# Fitting a Two-Helix Binder to a Greasy, Charged Patch

The target is a 5'-nucleotidase C-terminal domain-containing protein from the gut bacterium Eggerthella lenta. The sequence shown may be one domain of it.

Target sequence: MKSNKSETQIGDVVAHIERDLSREETVRYFADAFREYGGTDLCLMLPGGMADGQMHPYGISGKLYEGELHANELTVLLPNAGKPVPTLAPARISGEDLRAVLESGRTFERKDASREALAPFRYEVSGAEVDYDADRKVRSLKVNGVEVADEDVFTVTYFDGAVETSRLTDAAVSDVKPAPAFTACKAAR

The binder is a minibinder of 63 residues: two helices joined by an acidic loop, with both helices facing the target.

Starting binder sequence: GMEKFMEDLLEDILEDIEFLLDFIENNDDDDDDDEYIEQVENMLRFIMKKIMYLYLRYQRSQR

Predicted starting complex, target first:
Amino acid sequence: MKSNKSETQIGDVVAHIERDLSREETVRYFADAFREYGGTDLCLMLPGGMADGQMHPYGISGKLYEGELHANELTVLLPNAGKPVPTLAPARISGEDLRAVLESGRTFERKDASREALAPFRYEVSGAEVDYDADRKVRSLKVNGVEVADEDVFTVTYFDGAVETSRLTDAAVSDVKPAPAFTACKAAR
Amino acid sequence: GMEKFMEDLLEDILEDIEFLLDFIENNDDDDDDDEYIEQVENMLRFIMKKIMYLYLRYQRSQR
């Protein structure tokens, strides 16, 4: 018997989106979902797109719109860093590094670019409250209502390419989980 | 609904394409290294993901 089931099941409904979401709301939606899936203190997500003469190809590639969200749409929305399947892994991040990540982003720079630029994209973080000042520096960072100290350590779920790995400490190898296949993203709803 | 989805996503895709074309034009003197090629490829793949998203939603609307 030919295995045609996997091809026909790519489009299963995984969620219903109640209204059109902004870019930031979309990234937050996914960060919340994958923090819950990963069972970690935090989840970090980056919006994708162009800003400030730079492109962020390691982020969420679009916005969510009112209606049904299908599993095959997750395949094209989630960051995969040029790989065929996105990888989710737990890691550890210090409070100092979390602050640094929130103030930065992965980008590809234009050489010699000199133009008006869109505002830089910001990481969205699920599991923390972040307040930025007018210079886009972190003014306040709280987890469970408590200001984060530099030496605090949190577990974090992330997609490959979305966070500079030099800012993460190794998760225990036994804690590494493969990212769900796109057909398994139904469980991440 | 579907009309707004199409308008928003098409505009977003066009903006990304304009960015990529400008990136290529402003960096063509540096197009002889692997880092430049990788950046262009990543931007193309990112844009292709948006086009595929549009296509998937369109196919669904056609029944």

The site poses a mixed chemical problem. Target residues Met50, Met55, Pro57, Val76 and Leu77 offer greasy surface, and Tyr65 adds an aromatic ring. Close by sit acidic Asp20, Glu66 and Glu73 and basic Arg23, Lys63 and Lys111. A binder has to cover the greasy parts without stranding the charges.

Everything here is computed, the structures as well as the verdicts, which rest on a model's own scoring of the interface; nothing is measured. Each candidate is compared with the parent sequence, meaning the best design so far.

## The outer and middle turns of helix 2

Problem: Gln59 sits near the end of the binder's helix 2 and has no steady contact with the target. The edit p.Gln59Asp swaps a neutral side chain for an acidic one. Would it disrupt binding to the target?

Solution: No, the model expects it to enhance binding. Asp59 makes only a slight contact with target Thr8, so the contacts don't really explain the gain. The edit is kept, and this candidate becomes the parent sequence.

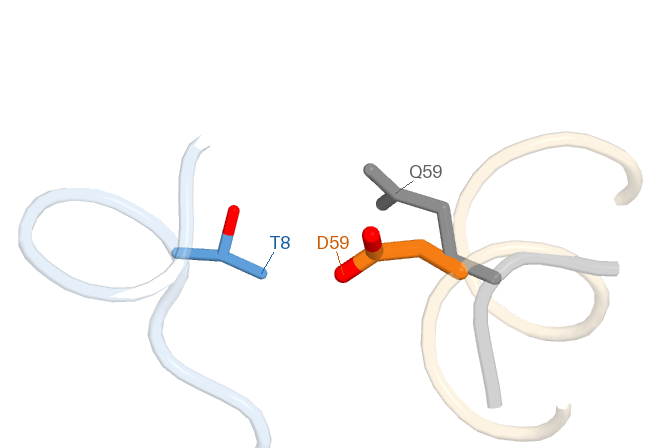
Close-up of p.Gln59Asp near target Thr8, with the old side chain in gray, the new one in orange and the target in blue. Each close-up shows one of several predicted models, with close polar atoms joined by dashes; some don't hold up in repeat predictions, and the text doesn't count them.

Problem: Lys49, midway along helix 2, rests against target Ser61 and Val76, and its side chain hydrogen-bonds to the backbone of target Leu78. Tyr55 has no steady contact with the target. Could p.Lys49Met + p.Tyr55Phe give the binder a tighter hold on the target?

Solution: No, a much looser hold is predicted, and the parent sequence stays. The model finds no pose it trusts, so there are no new contacts to read. Methionine can't replace lysine's charge or its side-chain hydrogen bond, which may be the trouble, but the two edits can't be told apart here.

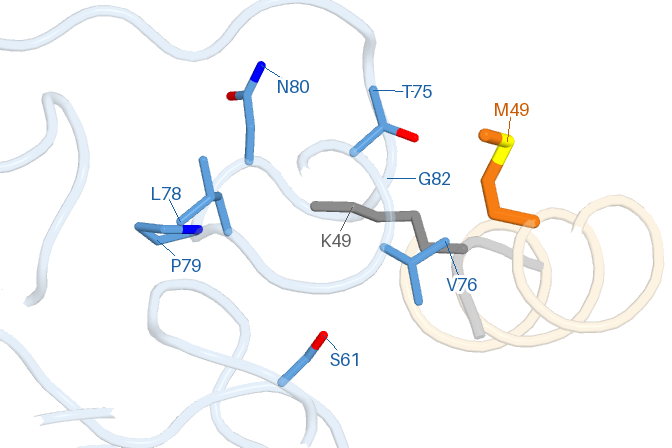
Close-up of p.Lys49Met, with target residues including Ser61, Val76 and Leu78.

## Helix 1 by Tyr65, helix 2 by the glycines

Problem: Leu9, on the binder's helix 1, only grazes target Tyr65. The edit p.Leu9Arg puts a long, positively charged side chain there, within possible reach of acidic residues. Would it likely compromise the hold of the binder on the target?

Solution: Yes, the prediction is a weaker hold, and the edit is dropped. Arg9 does lie against target Tyr65 and forms a salt bridge with target Glu73. But the pose shifts: the binder's Phe5 loses Tyr65, Phe46 loses Gly48, and Lys49 loses its hydrogen bond to the backbone of Leu78. The new salt bridge probably doesn't repay those losses.

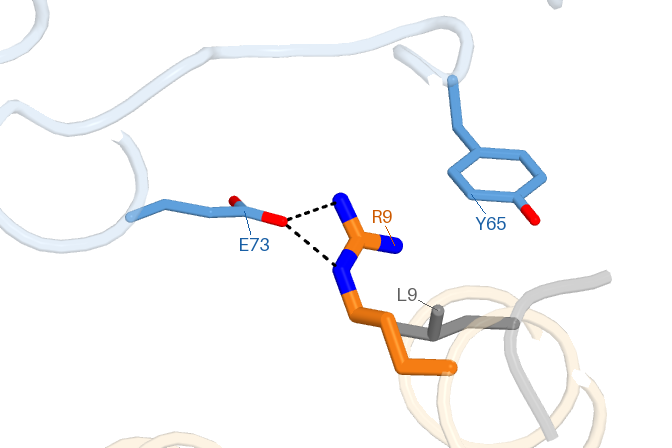
Close-up of p.Leu9Arg with target Tyr65 and Glu73.

Problem: Phe46 on helix 2 covers target Gly48, Gly49, Met55 and Ser61. Arg63, at the binder's very end, touches target Lys5, Thr8 and Ile10. Would p.Phe46His + p.Arg63Met disrupt binding to the target?

Solution: Yes, binding is badly disrupted in the model, which settles on no reliable pose. The parent sequence stays. Histidine is smaller and more polar than phenylalanine, so it may cover this surface less well. Still, Arg63 changes too, and the pair doesn't show which edit does the damage.

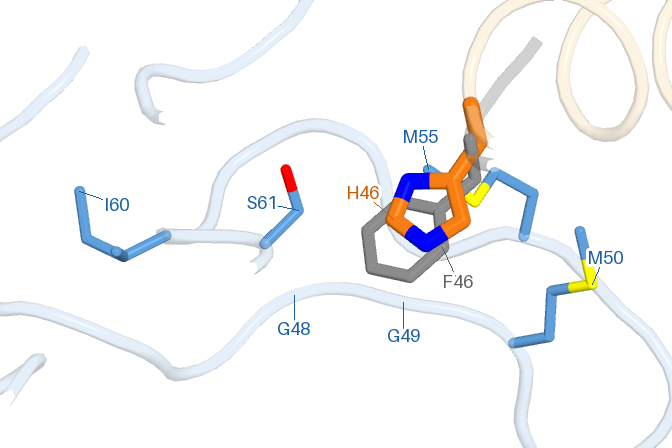
Close-up of p.Phe46His, with target residues including Gly48, Gly49, Met55 and Ser61.

## Helix 1 over Met50

Problem: Phe19 on helix 1 lies against target Met50, while Gln39, at the start of helix 2, has a marginal contact with target Met55. Could p.Phe19Met + p.Gln39His give the binder a tighter hold on the target?

Solution: No, a looser hold is predicted, and neither edit is kept. Met19 still reaches target Met50, and His39 now rests properly against Met55. On paper the contacts look no poorer, so they don't explain the result, and the blame can't be assigned to either edit.

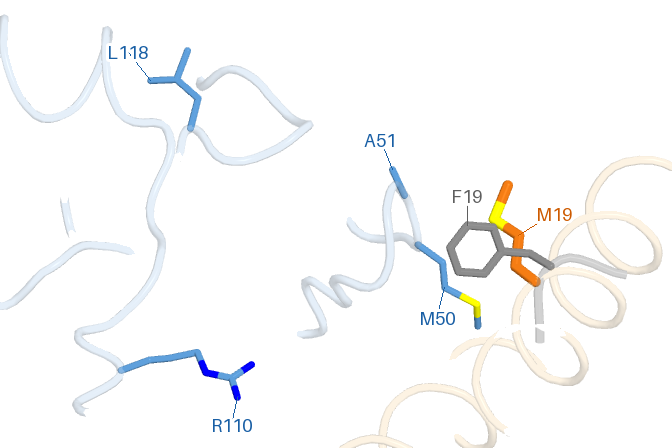
Close-up of p.Phe19Met, with target residues Met50, Ala51, Arg110 and Leu118.

Problem: The same Phe19, still against target Met50, is now changed alone. The edit p.Phe19Val keeps the position greasy but makes the side chain much smaller. Would it likely compromise the hold of the binder on the target?

Solution: Yes, the hold is expected to weaken, and phenylalanine stays in the parent sequence. Val19 keeps its contact with target Met50, though the binder's Lys4 loses a salt bridge with target Asp20. A likely reason is size: valine is small and can cover less of the greasy surface.

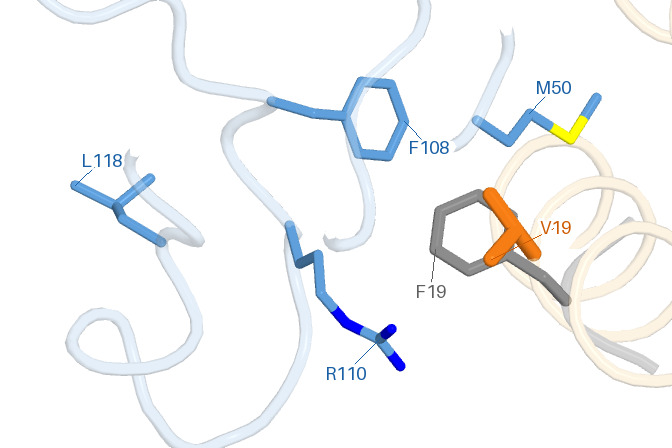
Close-up of p.Phe19Val, with target residues Met50, Phe108, Arg110 and Leu118.

## The Glu73 corner

Problem: Arg57, in the last turns of helix 2, lies against target Glu73. Asp59, carried in the parent sequence, has its slight contact with target Thr8. Would p.Arg57Lys + p.Asp59Asn disrupt binding to the target?

Solution: Yes, the model predicts severe disruption and offers no dependable pose. The parent sequence stays. Lysine keeps arginine's positive charge, so if position 57 is at fault, charge alone isn't enough there. The other edit removes a negative charge, and this pair can't separate the two effects.

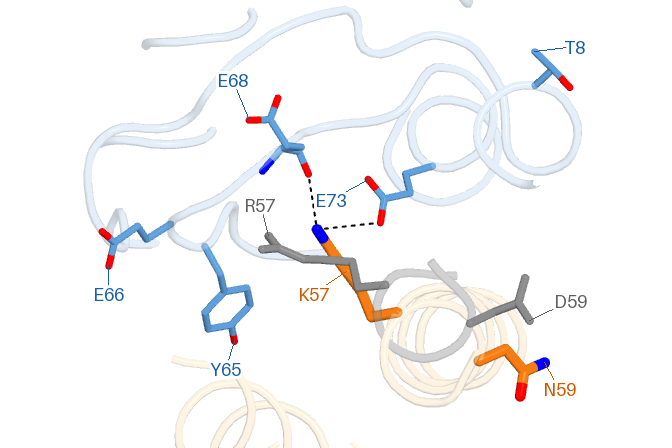
Close-up of p.Arg57Lys and p.Asp59Asn, with target residues Thr8, Tyr65, Glu66, Glu68 and Glu73.

Problem: One position earlier, Leu56 rests against target Asn72 and Val76. The edit p.Leu56Glu exchanges a greasy side chain for an acidic one. Could it give the binder a tighter hold on the target?

Solution: No, the predicted hold is far looser, with no trustworthy pose, and leucine is retained. This edit stands alone, so the loss belongs to it. The probable reason is charge: glutamate is a poor partner for greasy Val76, and target Glu73 nearby is also negative.

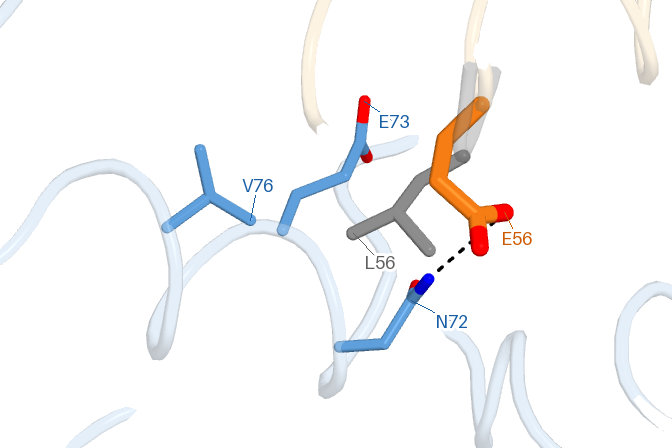
Close-up of p.Leu56Glu with target Asn72, Glu73 and Val76.

Problem: Arg57 comes up again, this time by itself, with target Glu73 as its contact. The edit p.Arg57Ala cuts the side chain down to a stub and removes its charge. Would it likely compromise the hold of the binder on the target?

Solution: Yes, very likely and by a wide margin, so arginine remains in the parent sequence. The model again gives no confident placement. Alanine is too short and has no charge to offer target Glu73, which is the likely cause.

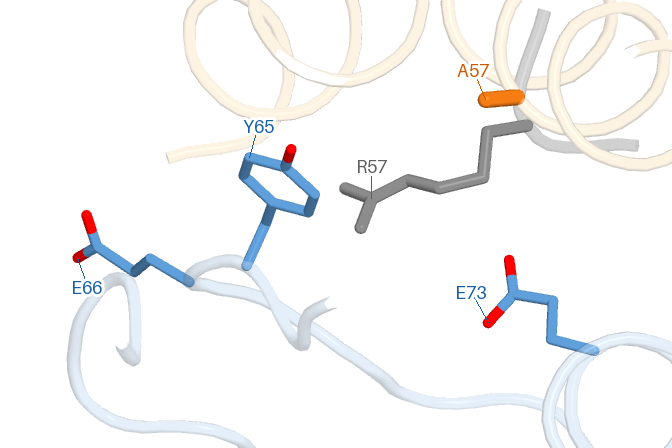
Close-up of p.Arg57Ala, laid onto the parent pose, with target Tyr65, Glu66 and Glu73.

Problem: Arg60, one turn further along helix 2, touches target Ile10 and His70 and forms a salt bridge with target Glu73. The edit p.Arg60Asn gives up both its length and its charge. Would it disrupt binding to the target?

Solution: No, the computed binding improves, and the edit joins the parent sequence. Asn60 stays against target His70 and hydrogen-bonds to target Asn72 and Glu73. Nearby, the binder's Arg57 gains side-chain hydrogen bonds to the backbone of target Glu66 and Glu68. These hydrogen bonds may more than make up for the lost salt bridge.

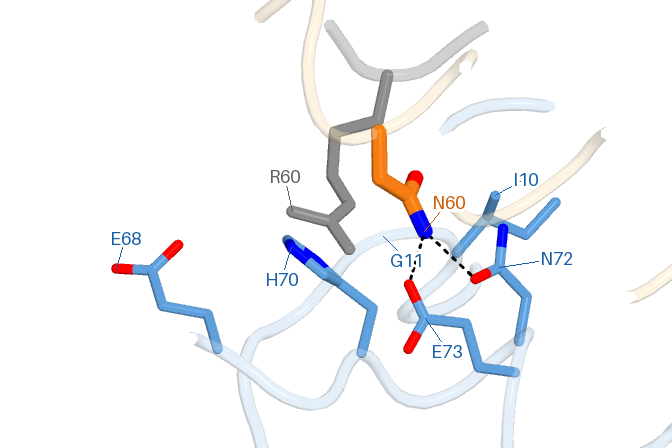
Close-up of p.Arg60Asn, with target residues including His70, Asn72 and Glu73.

## Around Tyr65 and Tyr58

Problem: Lys4, at the start of helix 1, forms a salt bridge with target Asp20. Asn42 on helix 2 rests against target Pro57. Could p.Lys4Phe + p.Asn42Asp give the binder a tighter hold on the target?

Solution: Yes, a tighter hold is predicted, and both edits are carried forward. Phe4 lies against target Asp20 and Tyr65, while Asp42 touches Pro57 and Tyr58 and hydrogen-bonds to Tyr58. The binder's Asp8 also gains a salt bridge with target Lys63 and a hydrogen bond to Tyr65. An aromatic side chain plausibly suits Tyr65, but the edits share the credit.

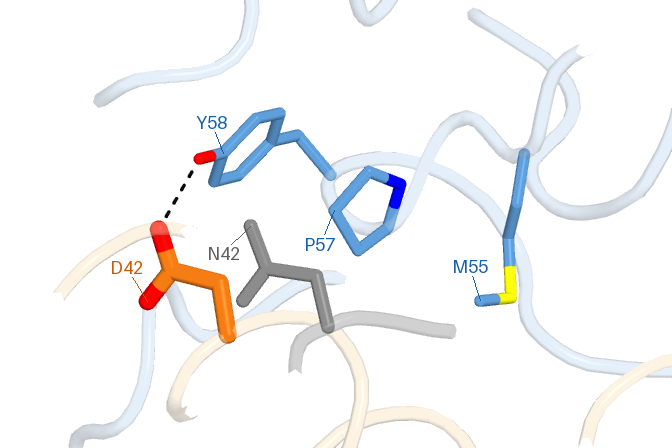
Close-up of p.Asn42Asp with target Met55, Pro57 and Tyr58.

Problem: Phe5 on helix 1 leans on target Tyr65, and Met43 on helix 2 touches target Met55 and Phe108. Would p.Phe5Trp + p.Met43Ile likely compromise the hold of the binder on the target?

Solution: Unlikely; the hold would probably tighten, and both edits enter the parent sequence. Trp5 keeps its place against target Tyr65, and Ile43 now touches Met50 and Met55 instead of Phe108. Both positions stay greasy, and tryptophan offers Tyr65 a larger aromatic surface, which may help. The pair doesn't reveal which edit matters more.

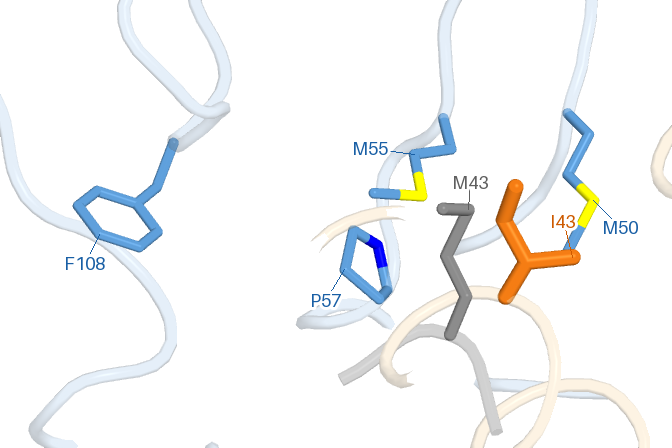
Close-up of p.Met43Ile with target Met50, Met55, Pro57 and Phe108.

Problem: Leu9 still only brushes target Tyr65. The edit p.Leu9Phe tries a larger, aromatic side chain in its place. Would it disrupt binding to the target?

Solution: Yes, the model predicts weaker binding, and leucine stays. Phe9 finds target Gly62, and the binder's Asp22 gains a salt bridge with target Arg110. In exchange, Phe4 loses Asp20, Asp8 loses its contact with Tyr65, and Phe19 loses Gln54. The extra bulk may be what upsets these neighbors.

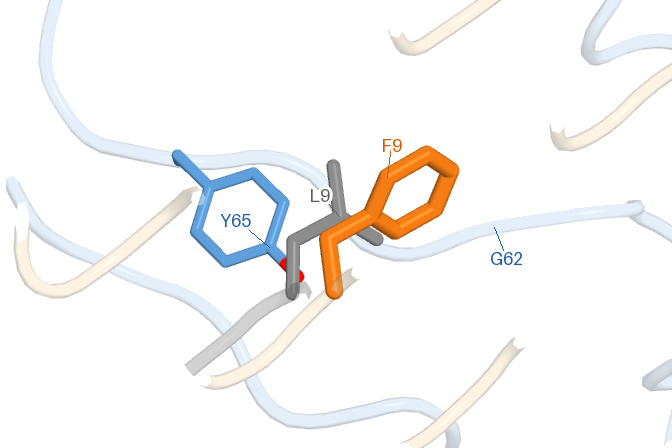
Close-up of p.Leu9Phe with target Gly62 and Tyr65.

## The His70 strand and Met50 revisited

Problem: Lys50 on helix 2 touches target Ser61 but sits near target Arg23, which has the same charge. Asn60 rests against target His70 and hydrogen-bonds to Asn72 and Glu73. Could p.Lys50Tyr + p.Asn60Gln give the binder a tighter hold on the target?

Solution: No, a much looser hold is predicted, and the parent sequence is unchanged. Tyr50 reaches target Ser61 and Gly62, but Gln60 touches Ile10 and His70 without either hydrogen bond. The binder's Arg57 also loses its contact with Glu73. Glutamine's extra length may misplace its polar end, though the tyrosine can't be cleared.

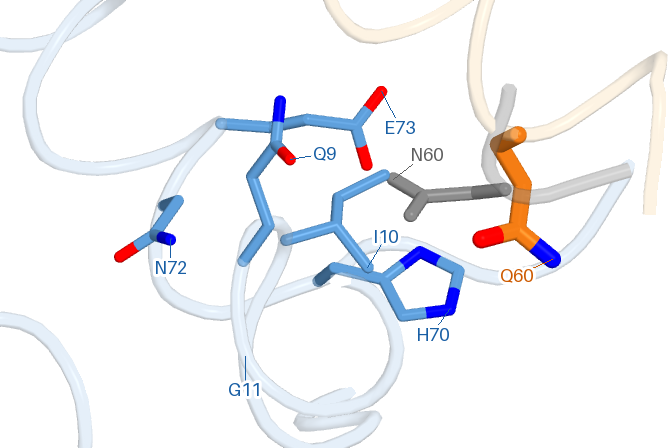
Close-up of p.Asn60Gln, with target residues including Ile10, His70, Asn72 and Glu73.

Problem: In the current parent sequence, Phe19 covers target Met50, Gly53 and Gln54. The edit p.Phe19Ile replaces the ring with a branched, greasy side chain. Would it likely compromise the hold of the binder on the target?

Solution: Unlikely; the hold probably stays about the same, so the parent sequence is kept. Ile19 retains only target Met50, and the binder's Asp42 loses its hydrogen bond to Tyr58. Elsewhere, Tyr53 gains Tyr65 and Arg63 gains Ile10. These small gains and losses may roughly cancel.

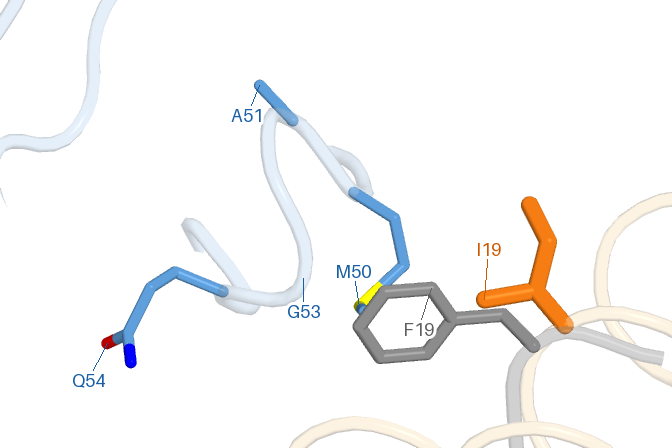
Close-up of p.Phe19Ile with target Met50, Ala51, Gly53 and Gln54.

## The best design

The best design is the candidate with p.Phe5Trp + p.Met43Ile, which also carries p.Gln59Asp, p.Arg60Asn, p.Lys4Phe and p.Asn42Asp. Its binding is predicted to be far better than the starting design's.

Best binder sequence: GMEFWMEDLLEDILEDIEFLLDFIENNDDDDDDDEYIEQVEDILRFIMKKIMYLYLRYDNSQR

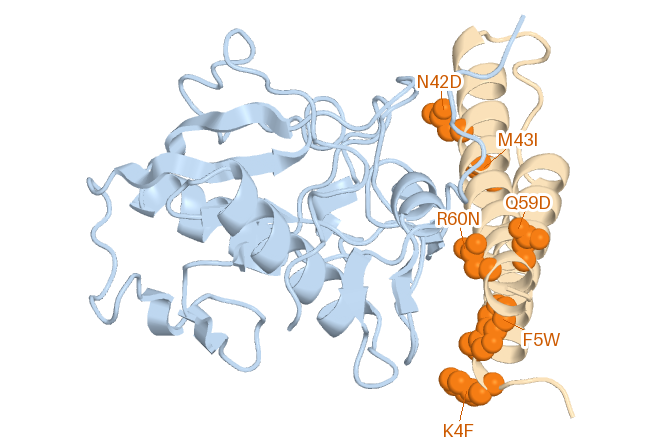
The whole complex, with the target in pale blue, the binder in pale orange and the side chains that differ from the start as orange spheres.

## What this target wants from a binder

The predictions favor a greasy, aromatic start to helix 1. Phenylalanine at position 4 and tryptophan at 5 both meet target Tyr65, though each arrives with a partner edit. Position 9 does best with leucine, since both arginine and phenylalanine lower the predicted binding on their own. Position 19, over target Met50, wants a greasy side chain of some size: isoleucine roughly matches phenylalanine, while valine falls short.

On helix 2, leucine at 56 and arginine at 57 look essential. Acid at 56 or alanine at 57 is predicted to be very costly, and lysine at 57 fares no better in its pair. Position 60 favors short, polar asparagine over arginine, and probably over glutamine. Aspartate suits position 59 for reasons the contacts leave open, and it seems to work at 42 beside target Tyr58. Isoleucine is a reasonable choice at 43. Keeping Lys49 and Phe46 is prudent, although their replacements were only tested in pairs.

What to avoid, then, is acid against the greasy surface by Val76, a shortened side chain facing Glu73, and any new contact that costs the binder its established ones.